# Designing a Helical Minibinder Against a DUF4440 Domain

The target was a DUF4440 domain-containing protein from Actinomycetota; DUF marks a domain family named before its function was known. The binder was a small protein of three helices. Mutations were made a few at a time, always on the best design so far, called the reference. All structures and rankings here were computed, not measured: they are likely, but no experiment has checked them. "Better" and "worse" therefore refer to predicted binding.

Target: MNDTKQSAEDLAILAQLNNDYVHSDQFNDVQRFSEFLAEDFIVQTPGVTRNREEFLEYIAKPRPFKDLAVHDVNIRILSDVALIHARATYTMLDDGVHQEALYTDTYQKREGTWVCVAACAIAPGA

Starting design: NLTDEELKRLREAIAAAERIIERMKAAGKNSVAAEVLLDYAKREGDLEAAEFLLKKTEKMAAQ

Predicted starting complex, target first:
């Protein structure tokens, strides 16, 4: 079976979903998140785990950072699961300090549609 | 394996996508998704995928 065309189509969708995630995170787009986050979505950041509803509540609040951007995006399609690895950069509003995080987001194709089932972010090095 | 003509078309599609991405960057547009698609096209070396991804890149640039 030739998966190259199917992989290209899925890749285009996943790349747009990564853009939408980043944009929605910066600009409080709760509605867009509600469209692609799975019902069983969880997100983990240092010291915090949130389910879908907790995350949507968090996103609805003023963002404490600006200039959210992503770099080194690597999308790996593993059958009906996909991983998006990347490095995010942003600037904290309270002190102007530049920050970055490494993240991996997990998508699953459910009934023909890619939905985000998990997100995980860590700080580089400790 | 691609024929010589198909290889030429592949290189032309990649070069076209690269030019679009450069214009997006110059215009201050977010080119991250287009860059992901371009990297895929370069790695796979498949003409149909490259032309598909070029078409997607053109749509992204027009938004």
């Amino acid at each position: 079976m030739n998966d190259t065309k199917q992989s290209a189509e899925d890749l285009a969708i996943l790349a747009q979903l990564n853009n939408d995630y980043v944009h929605s995170d910066q600009f409080n787009d709760v509605q867009r998140f509600s469209e692609f986050l799975a019902e069983d979505f969880i997100v983990q950041t240092p010291g915090v785990t949130r389910n879908r509803e907790e995350f949507l509540e968090y996103i609805a609040k003023p963002r404490p950072f600006k200039d959210l951007a992503v770099h080194d995006v690597n999308i790996r399609i593993l059958s009906d699961v996909a991983l998006i690895h990347a490095r995010a950069t942003y600037t904290m509003l309270d002190d102007g300090v530049h920050q970055e995080a490494l993240y991996t987001d997990t998508y699953q194709k459910r009934e023909g549609t890619w939905v985000c089932v998990a997100a995980c972010a860590i700080a580089p090095g400790a | 394996n691609l024929t010589d003509e198909e290889l030429k078309r592949l290189r032309e599609a990649i070069a076209a996508a690269e030019r679009i991405i450069e214009r997006m960057k110059a215009a201050g547009k977010n080119s991250v998704a287009a860059e992901v698609l371009l990297d895929y096209a370069k790695r796979e070396g498949d003409l149909e995928a490259a032309e598909f991804l070029l078409k997607k890149t053109e749509k992204m640039a027009a938004q």

The target site was mostly one helical face, running from T4 and K5 through A8, L11 and A12 to A15, Q16 and N19. Beside it lay V70, V73 and I75, from strands and a loop. The middle is largely nonpolar, while the K5 end carries a positive charge and N2 lies nearby.

The binder met this site with helices 2 and 3. On helix 2, V32, A33, V36, L37 and Y40 covered the nonpolar middle. On helix 3, F52, L53 and K56 lay along A8, E9 and A12, and E48 formed a salt bridge with K5. D46, in the loop between these helices, touched T4.

## 1. Mutations at positions 33, 37 and 52

This design changed A to I at position 33, L to Y at position 37 and F to L at position 52. In the reference, A33 touched the target's A15, L37 covered L11 and A12, and F52 lay against A8 and E9.

The design ranked worse, so the starting design remained the reference. I33 reached Q16 as well as A15, and Y37 kept both of its neighbors, but L52 exchanged E9 for K5. Elsewhere, Y40 lost its side-chain hydrogen bond to the backbone of T4. The larger side chains at 33 and 37 may have shifted helix 2, though the three mutations cannot be separated.

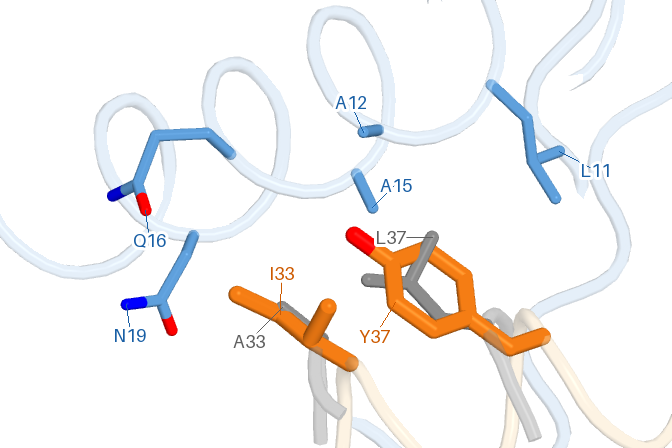
Close-up of L37Y and A33I near target residues L11, A12, A15, Q16 and N19, with the old side chains gray, the new ones orange and the target's residues blue. Dashes in these pictures mark polar contacts in a single prediction; some don't hold up in repeat predictions, and the text doesn't count them.

## 2. Mutations at positions 40 and 52

Two aromatic residues were altered: Y to F at position 40 on helix 2, and F to Y at position 52 on helix 3. Y40 hydrogen-bonded to the backbone of T4 and touched S7, A8 and L11. F52 lay against A8 and E9.

This design ranked far better and became the reference. F40 gave up the hydrogen bond but kept its neighbors and added contact with T4, while Y52 added K5. A likely reason is that F40, lacking a hydroxyl, suits the nonpolar surface of A8 and L11; the share due to Y52 is unknown.

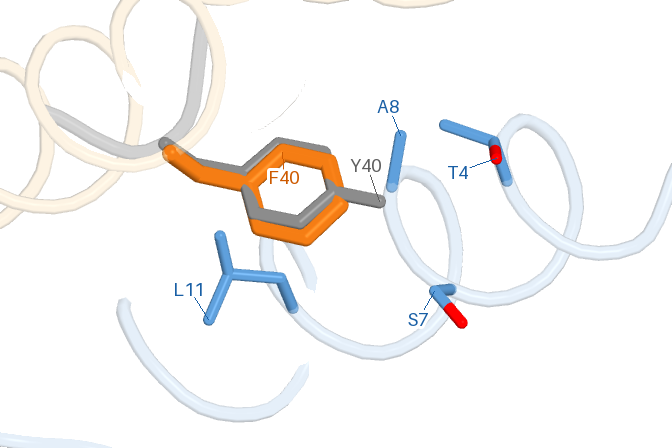
Close-up of Y40F near target residues T4, S7, A8 and L11.

## 3. Mutations at positions 23, 55 and 56

Here R became E at position 23 on helix 1, and on helix 3 K became E at position 55 and K became Q at position 56. R23 and K55 had no steady contact with the target, and K56 only grazed A12.

The result ranked better than the reference and replaced it. Q56 now rested more firmly against A12, while E23 and E55 still touched nothing steadily. An uncharged side chain may sit more easily beside nonpolar A12, but that one contact cannot show which mutation mattered.

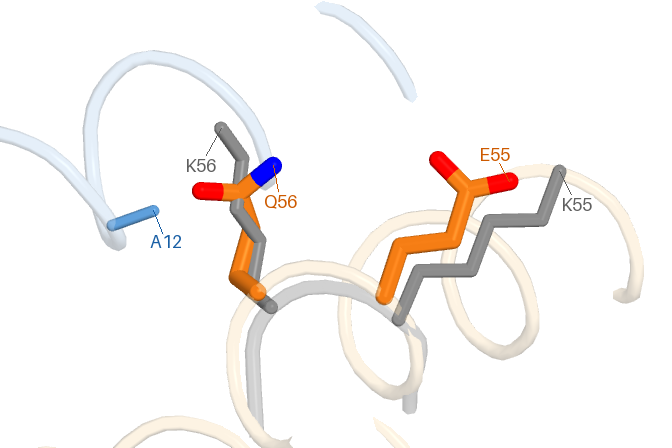
Close-up of K56Q and K55E near target residue A12.

## 4. Mutations at positions 37, 46 and 53

The mutations were L to I at position 37, D to E at position 46 and L to T at position 53. L37 covered L11 and A12, D46 hydrogen-bonded to N2 and touched T4, and L53 lay on A8.

Predicted binding fell sharply: the design ranked far worse, and the reference stood. I37 kept its contacts, but E46 lost the bond to N2 and T53 lost its hold on A8. Threonine is smaller and more polar than leucine, which probably suits A8 less well.

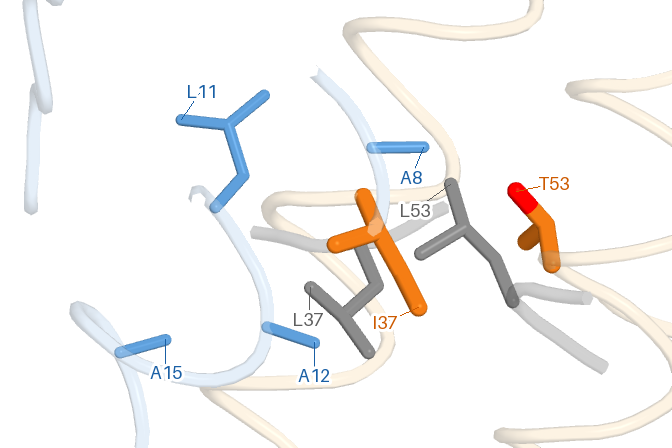
Close-up of L37I and L53T near target residues A8, L11, A12 and A15.

## 5. Mutations at positions 32, 37 and 53

This design swapped one nonpolar residue for another at three places: V to I at position 32, L to M at position 37 and L to F at position 53. V32 touched V73, L37 covered L11 and A12, and L53 lay on A8.

It ranked far worse, leaving the reference in place. I32 gained V70 and F53 gained L11, but M37 kept only A12. F40, itself unchanged, lost T4, S7 and A8. The bulkier F53 may have crowded F40 away from the helix.

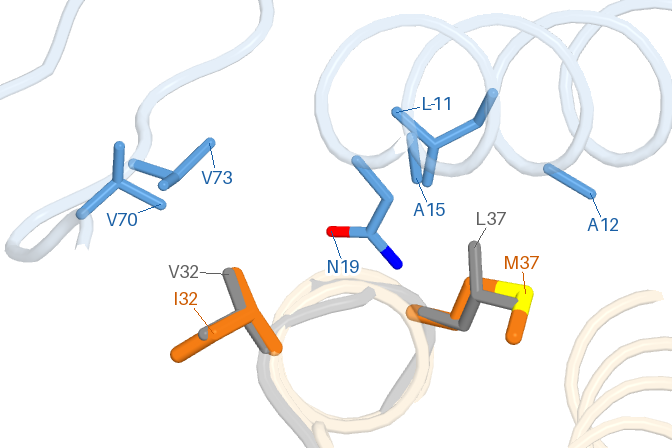
Close-up of V32I and L37M near target residues L11, A12, A15, N19, V70 and V73.

## 6. Mutations at positions 46 and 48

Both mutations replaced acidic residues near the target's K5: D to Y at position 46 and E to A at position 48. Each acid hydrogen-bonded to N2; D46 also touched T4, and E48 touched K5.

The design came out far worse than the reference, which was kept. Y46 held on to T4, but A48 touched nothing steadily, and Y52 lost K5. Losing two negative charges beside a lysine is a plausible cause.

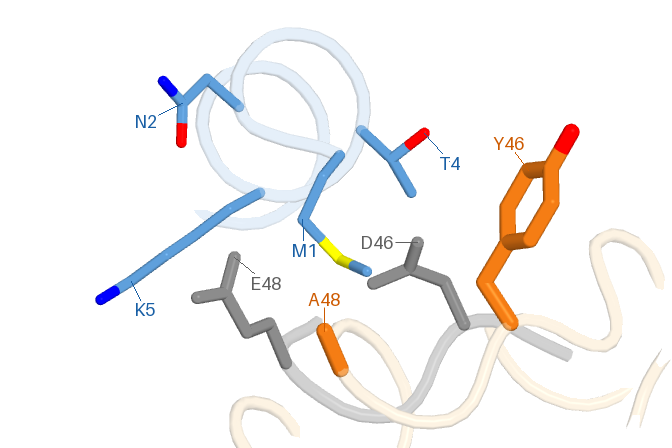
Close-up of D46Y and E48A near target residues M1, N2, T4 and K5.

## 7. Mutations at positions 33, 40 and 56

A became V at position 33, F became D at position 40 and Q became S at position 56. A33 touched A15, F40 spanned T4, S7, A8 and L11, and Q56 rested on A12.

The ranking was far worse, and the reference did not change. V33 gained A12 and Q16, but D40 kept only L11 and S56 lost A12. A charged aspartate is poorly matched to the nonpolar surface that F40 had covered, which probably contributed.

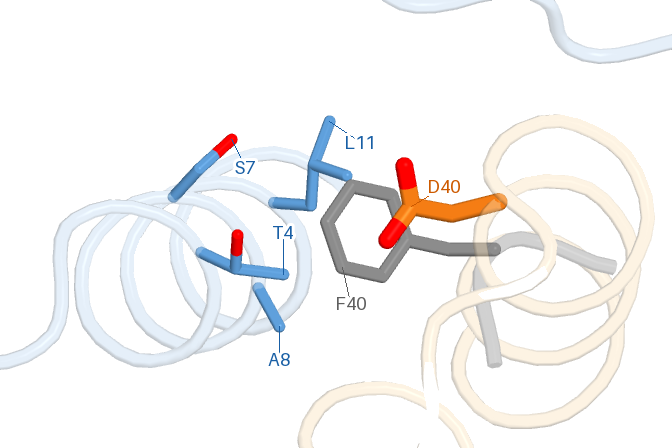
Close-up of F40D near target residues T4, S7, A8 and L11.

## 8. Mutations at positions 46, 48 and 53

D to F at position 46, E to I at position 48 and L to A at position 53 made up this design. D46 and E48 both hydrogen-bonded to N2, with D46 also on T4 and E48 on K5. L53 lay on A8.

This one too ranked far worse, and the reference carried on. The model gave no reliable placement for the binder, so new contacts cannot be read. Removing both acids near K5 may have weakened the predicted attraction at that end.

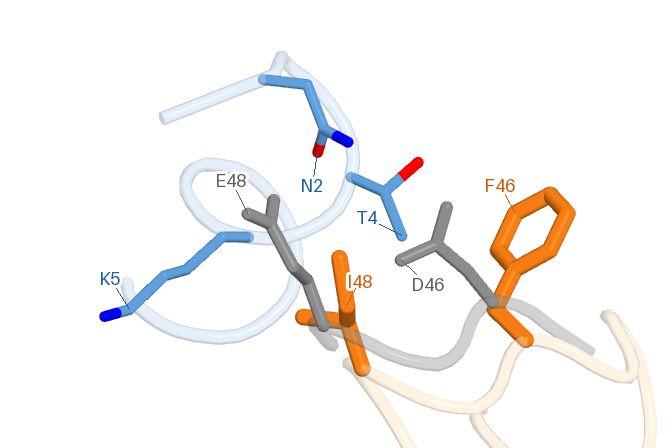
Close-up of E48I and D46F near target residues N2, T4 and K5.

## 9. Mutations at positions 32, 41 and 50

The mutations were V to S at position 32, A to M at position 41 and A to G at position 50. V32 touched V73 at the edge of the site; A41 and A50 had no steady contact with the target.

The design ranked better and became the new reference. S32 made only light contact with N19, V70 and V73, and M41 and G50 still touched nothing steadily. Two hydrogen bonds appeared at unmutated residues, N30 to N19 and Q63 to Q16. Small, polar serine may be tolerated near N19, but the contacts do not show which mutation brought the gain.

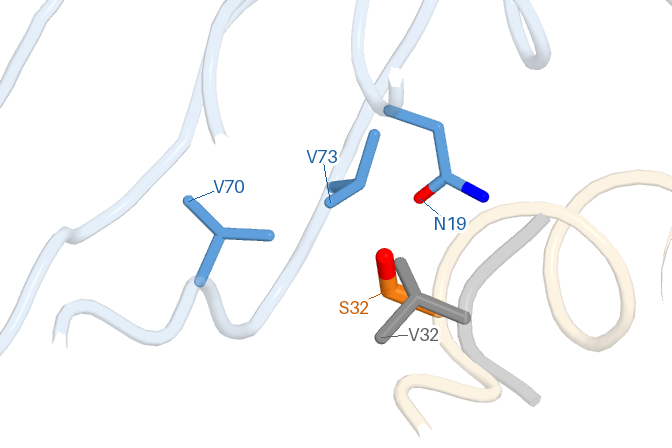
Close-up of V32S near target residues N19, V70 and V73.

## 10. Mutations at positions 46, 48 and 49

D to G at position 46, E to Q at position 48 and A to F at position 49 were combined. D46 hydrogen-bonded to N2 and touched T4. E48 also bonded to N2 and formed a salt bridge with K5, while A49 rested on T4.

The outcome was far worse, so the reference was retained. F49 spread over T4, K5 and A8, but G46 lost its contacts, Q48 merely brushed N2, and F40 lost T4 and S7. Glutamine has no charge with which to keep the salt bridge, a likely part of the loss.

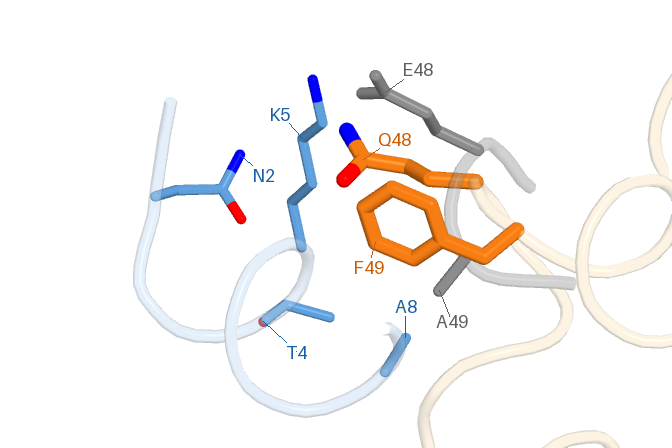
Close-up of A49F and E48Q near target residues N2, T4, K5 and A8.

## 11. Mutations at positions 33, 46 and 48

This design joined A to V at position 33, D to F at position 46 and E to Q at position 48. A33 touched A15, D46 held N2 and T4, and E48 bonded to N2 and paired with K5.

It ranked far worse, and the reference stayed. No dependable binding arrangement emerged, so the contacts cannot explain the fall. The loss of both negative charges near K5 is again a reasonable suspect.

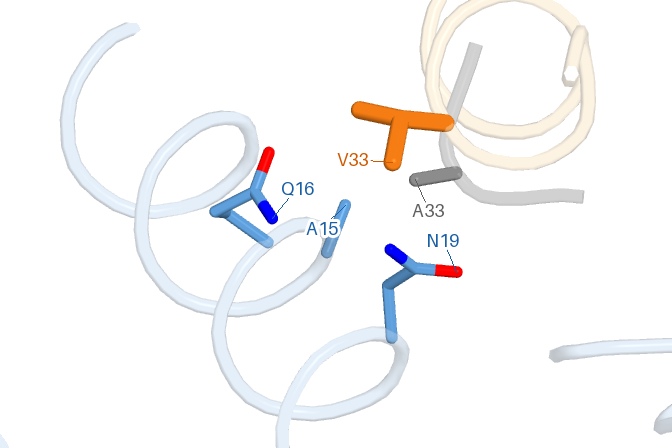
Close-up of A33V near target residues A15, Q16 and N19.

## 12. Mutations at positions 37, 52 and 60

L became I at position 37, Y became F at position 52 and M became L at position 60. L37 covered L11 and A12, Y52 lay on K5, A8 and E9, and M60, late in helix 3, lightly touched A12, A15 and Q16.

Against the reference, which was kept, the design ranked far worse. I37 lost A12, yet F52 kept all its neighbors and added A12, and L60 still made light contact. These small changes do not account for so large a drop.

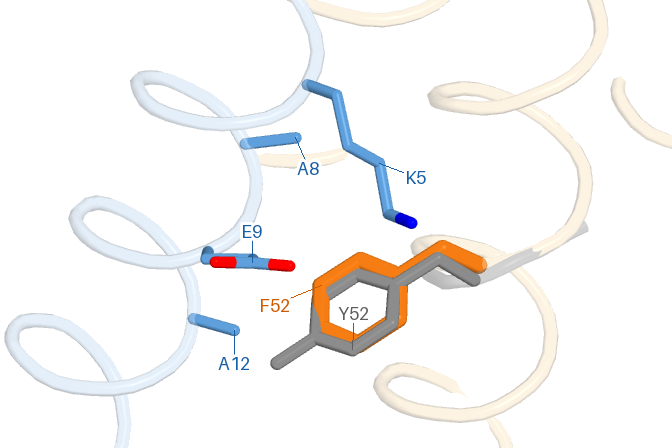
Close-up of Y52F near target residues K5, A8, E9 and A12.

## 13. Mutations at positions 1, 4 and 53

The mutations were N to S at position 1, D to P at position 4 and L to A at position 53. N1 and D4 had no steady contact with the target, whereas L53 lay on A8.

The design ranked worse, and the reference was unchanged. A53 no longer reached A8 steadily, and Q63 lost its hydrogen bond to Q16. Alanine's smaller size probably explains the lost contact at A8, though not necessarily the whole result.

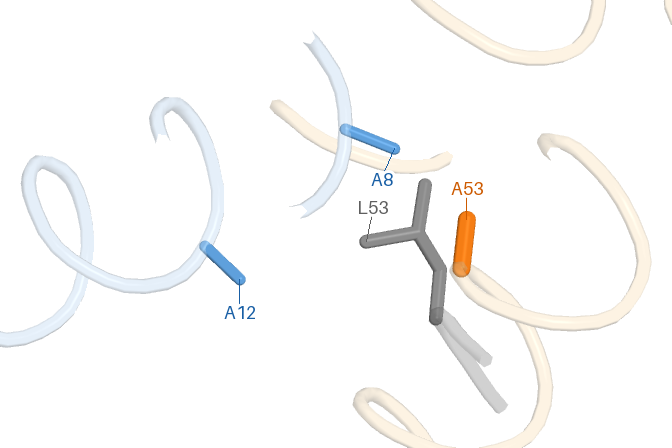
Close-up of L53A near target residues A8 and A12.

## 14. Mutations at positions 32, 52 and 56

Here S became Y at position 32, Y became L at position 52 and Q became M at position 56. S32 lightly touched N19, V70 and V73; Y52 lay on K5, A8 and E9; Q56 rested on A12.

Far worse was the ranking, and the reference held. Y32 hydrogen-bonded to N18 and touched N19 and V70, and M56 added E9. L52, however, lost A8 and E9, and F40 lost T4 and S7. Bulky Y32 may have pushed the binder out of its earlier position.

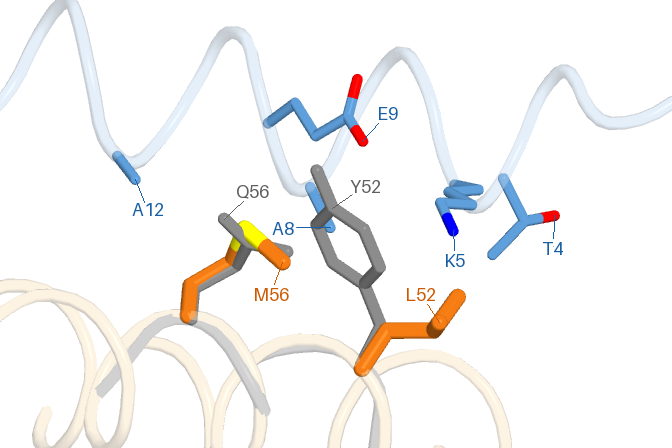
Close-up of Y52L and Q56M near target residues T4, K5, A8, E9 and A12, with the old binder laid onto the new pose.

## 15. Mutations at positions 33 and 53

Two contact residues changed: A to V at position 33 and L to N at position 53. A33 touched A15, and L53 lay on A8.

The pair ranked far worse, so the reference remained. The predicted interface was too uncertain to read contacts from. Polar asparagine is a poor match for nonpolar A8, one possible reason.

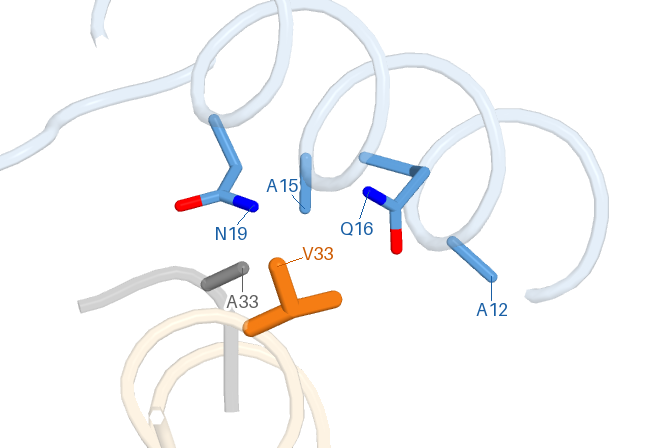
Close-up of A33V near target residues A12, A15, Q16 and N19.

## 16. Mutations at positions 52 and 60

On helix 3, Y became A at position 52 and M became E at position 60. Y52 lay on K5, A8 and E9, while M60 lightly touched A12, A15 and Q16.

This design ranked far worse and the reference was kept. Once more the model offered no trustworthy interface. Alanine is too small to replace the broad surface of tyrosine, which may have mattered, but the effect of E60 cannot be separated.

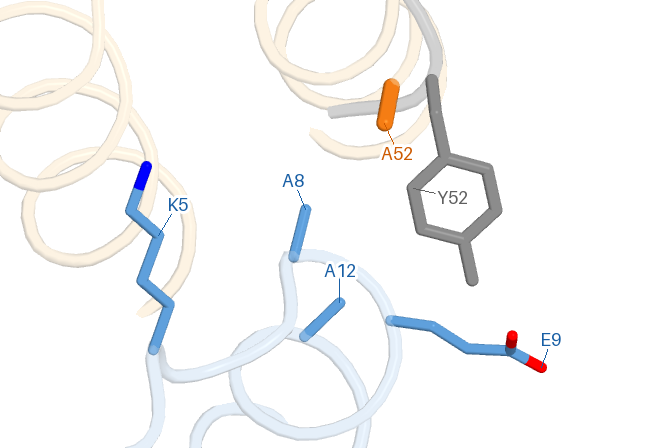
Close-up of Y52A near target residues K5, A8, E9 and A12.

## 17. Mutations at positions 33 and 53

Both mutations introduced an acid: A to E at position 33 and L to E at position 53. A33 touched A15, and L53 lay on A8.

The design ranked far worse and did not replace the reference. E33 still touched A15, added N19 and hydrogen-bonded to N18, and E53 stayed on A8. N30, however, lost its bond to N19. Placing charges against nonpolar alanines is a likely cost that the new polar contacts did not repay.

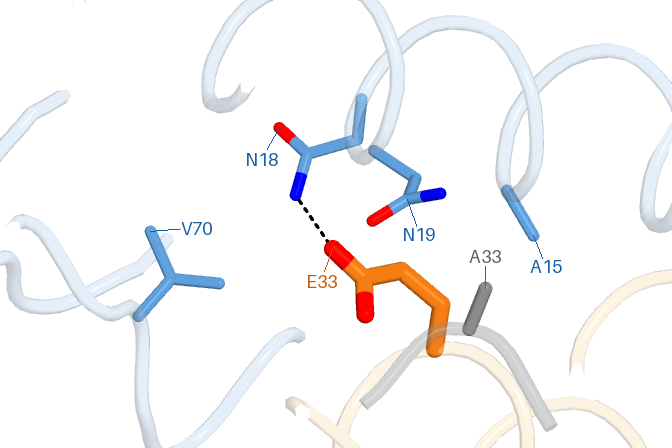
Close-up of A33E near target residues A15, N18, N19 and V70.

## The best design and what the target wants

The best design was the reference set in section 9, which ranked far better than the starting design. It carries the mutations from sections 2, 3 and 9.

Final design: NLTDEELKRLREAIAAAERIIEEMKAAGKNSSAAEVLLDFMKREGDLEAGEYLLEQTEKMAAQ

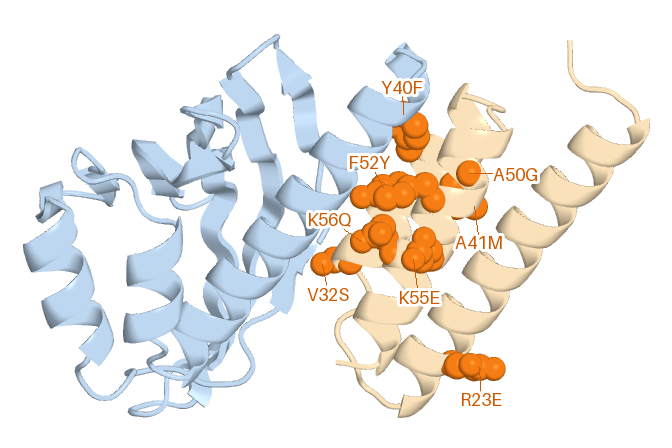
The whole final complex, with the target pale blue, the binder pale orange and the side chains that differ from the start shown as orange spheres.

The predictions favor a nonpolar core on helix 2. F40 covers T4, S7, A8 and L11, L37 covers L11 and A12, and V36, never mutated, reaches L11, V73 and I75. Every design that replaced L37, whether with Y, I or M, ranked lower, as did the one that put D at position 40. Position 33 appears to want a small residue: I, V and E all came in designs that lost ground.

On helix 3, L53 against A8 and Y52 across K5, A8 and E9 look worth keeping. No replacement of L53 came in a design that ranked better, nor did any replacement of Y52 once it was in place. Q56 beside A12 was also part of the best design.

Near K5 and N2, the predictions favor acids at positions 46 and 48. Neutral replacements there always accompanied a large fall, and even E at position 46 came in a losing design, so D46 may matter for more than its charge. At the edge, S32 was accepted while I and Y were not.

The things to avoid, then, are charge against the alanine-rich face, bulk at position 33 and loss of the acids near K5. Because mutations were always made in groups, these lessons describe patterns, not proven effects of single residues.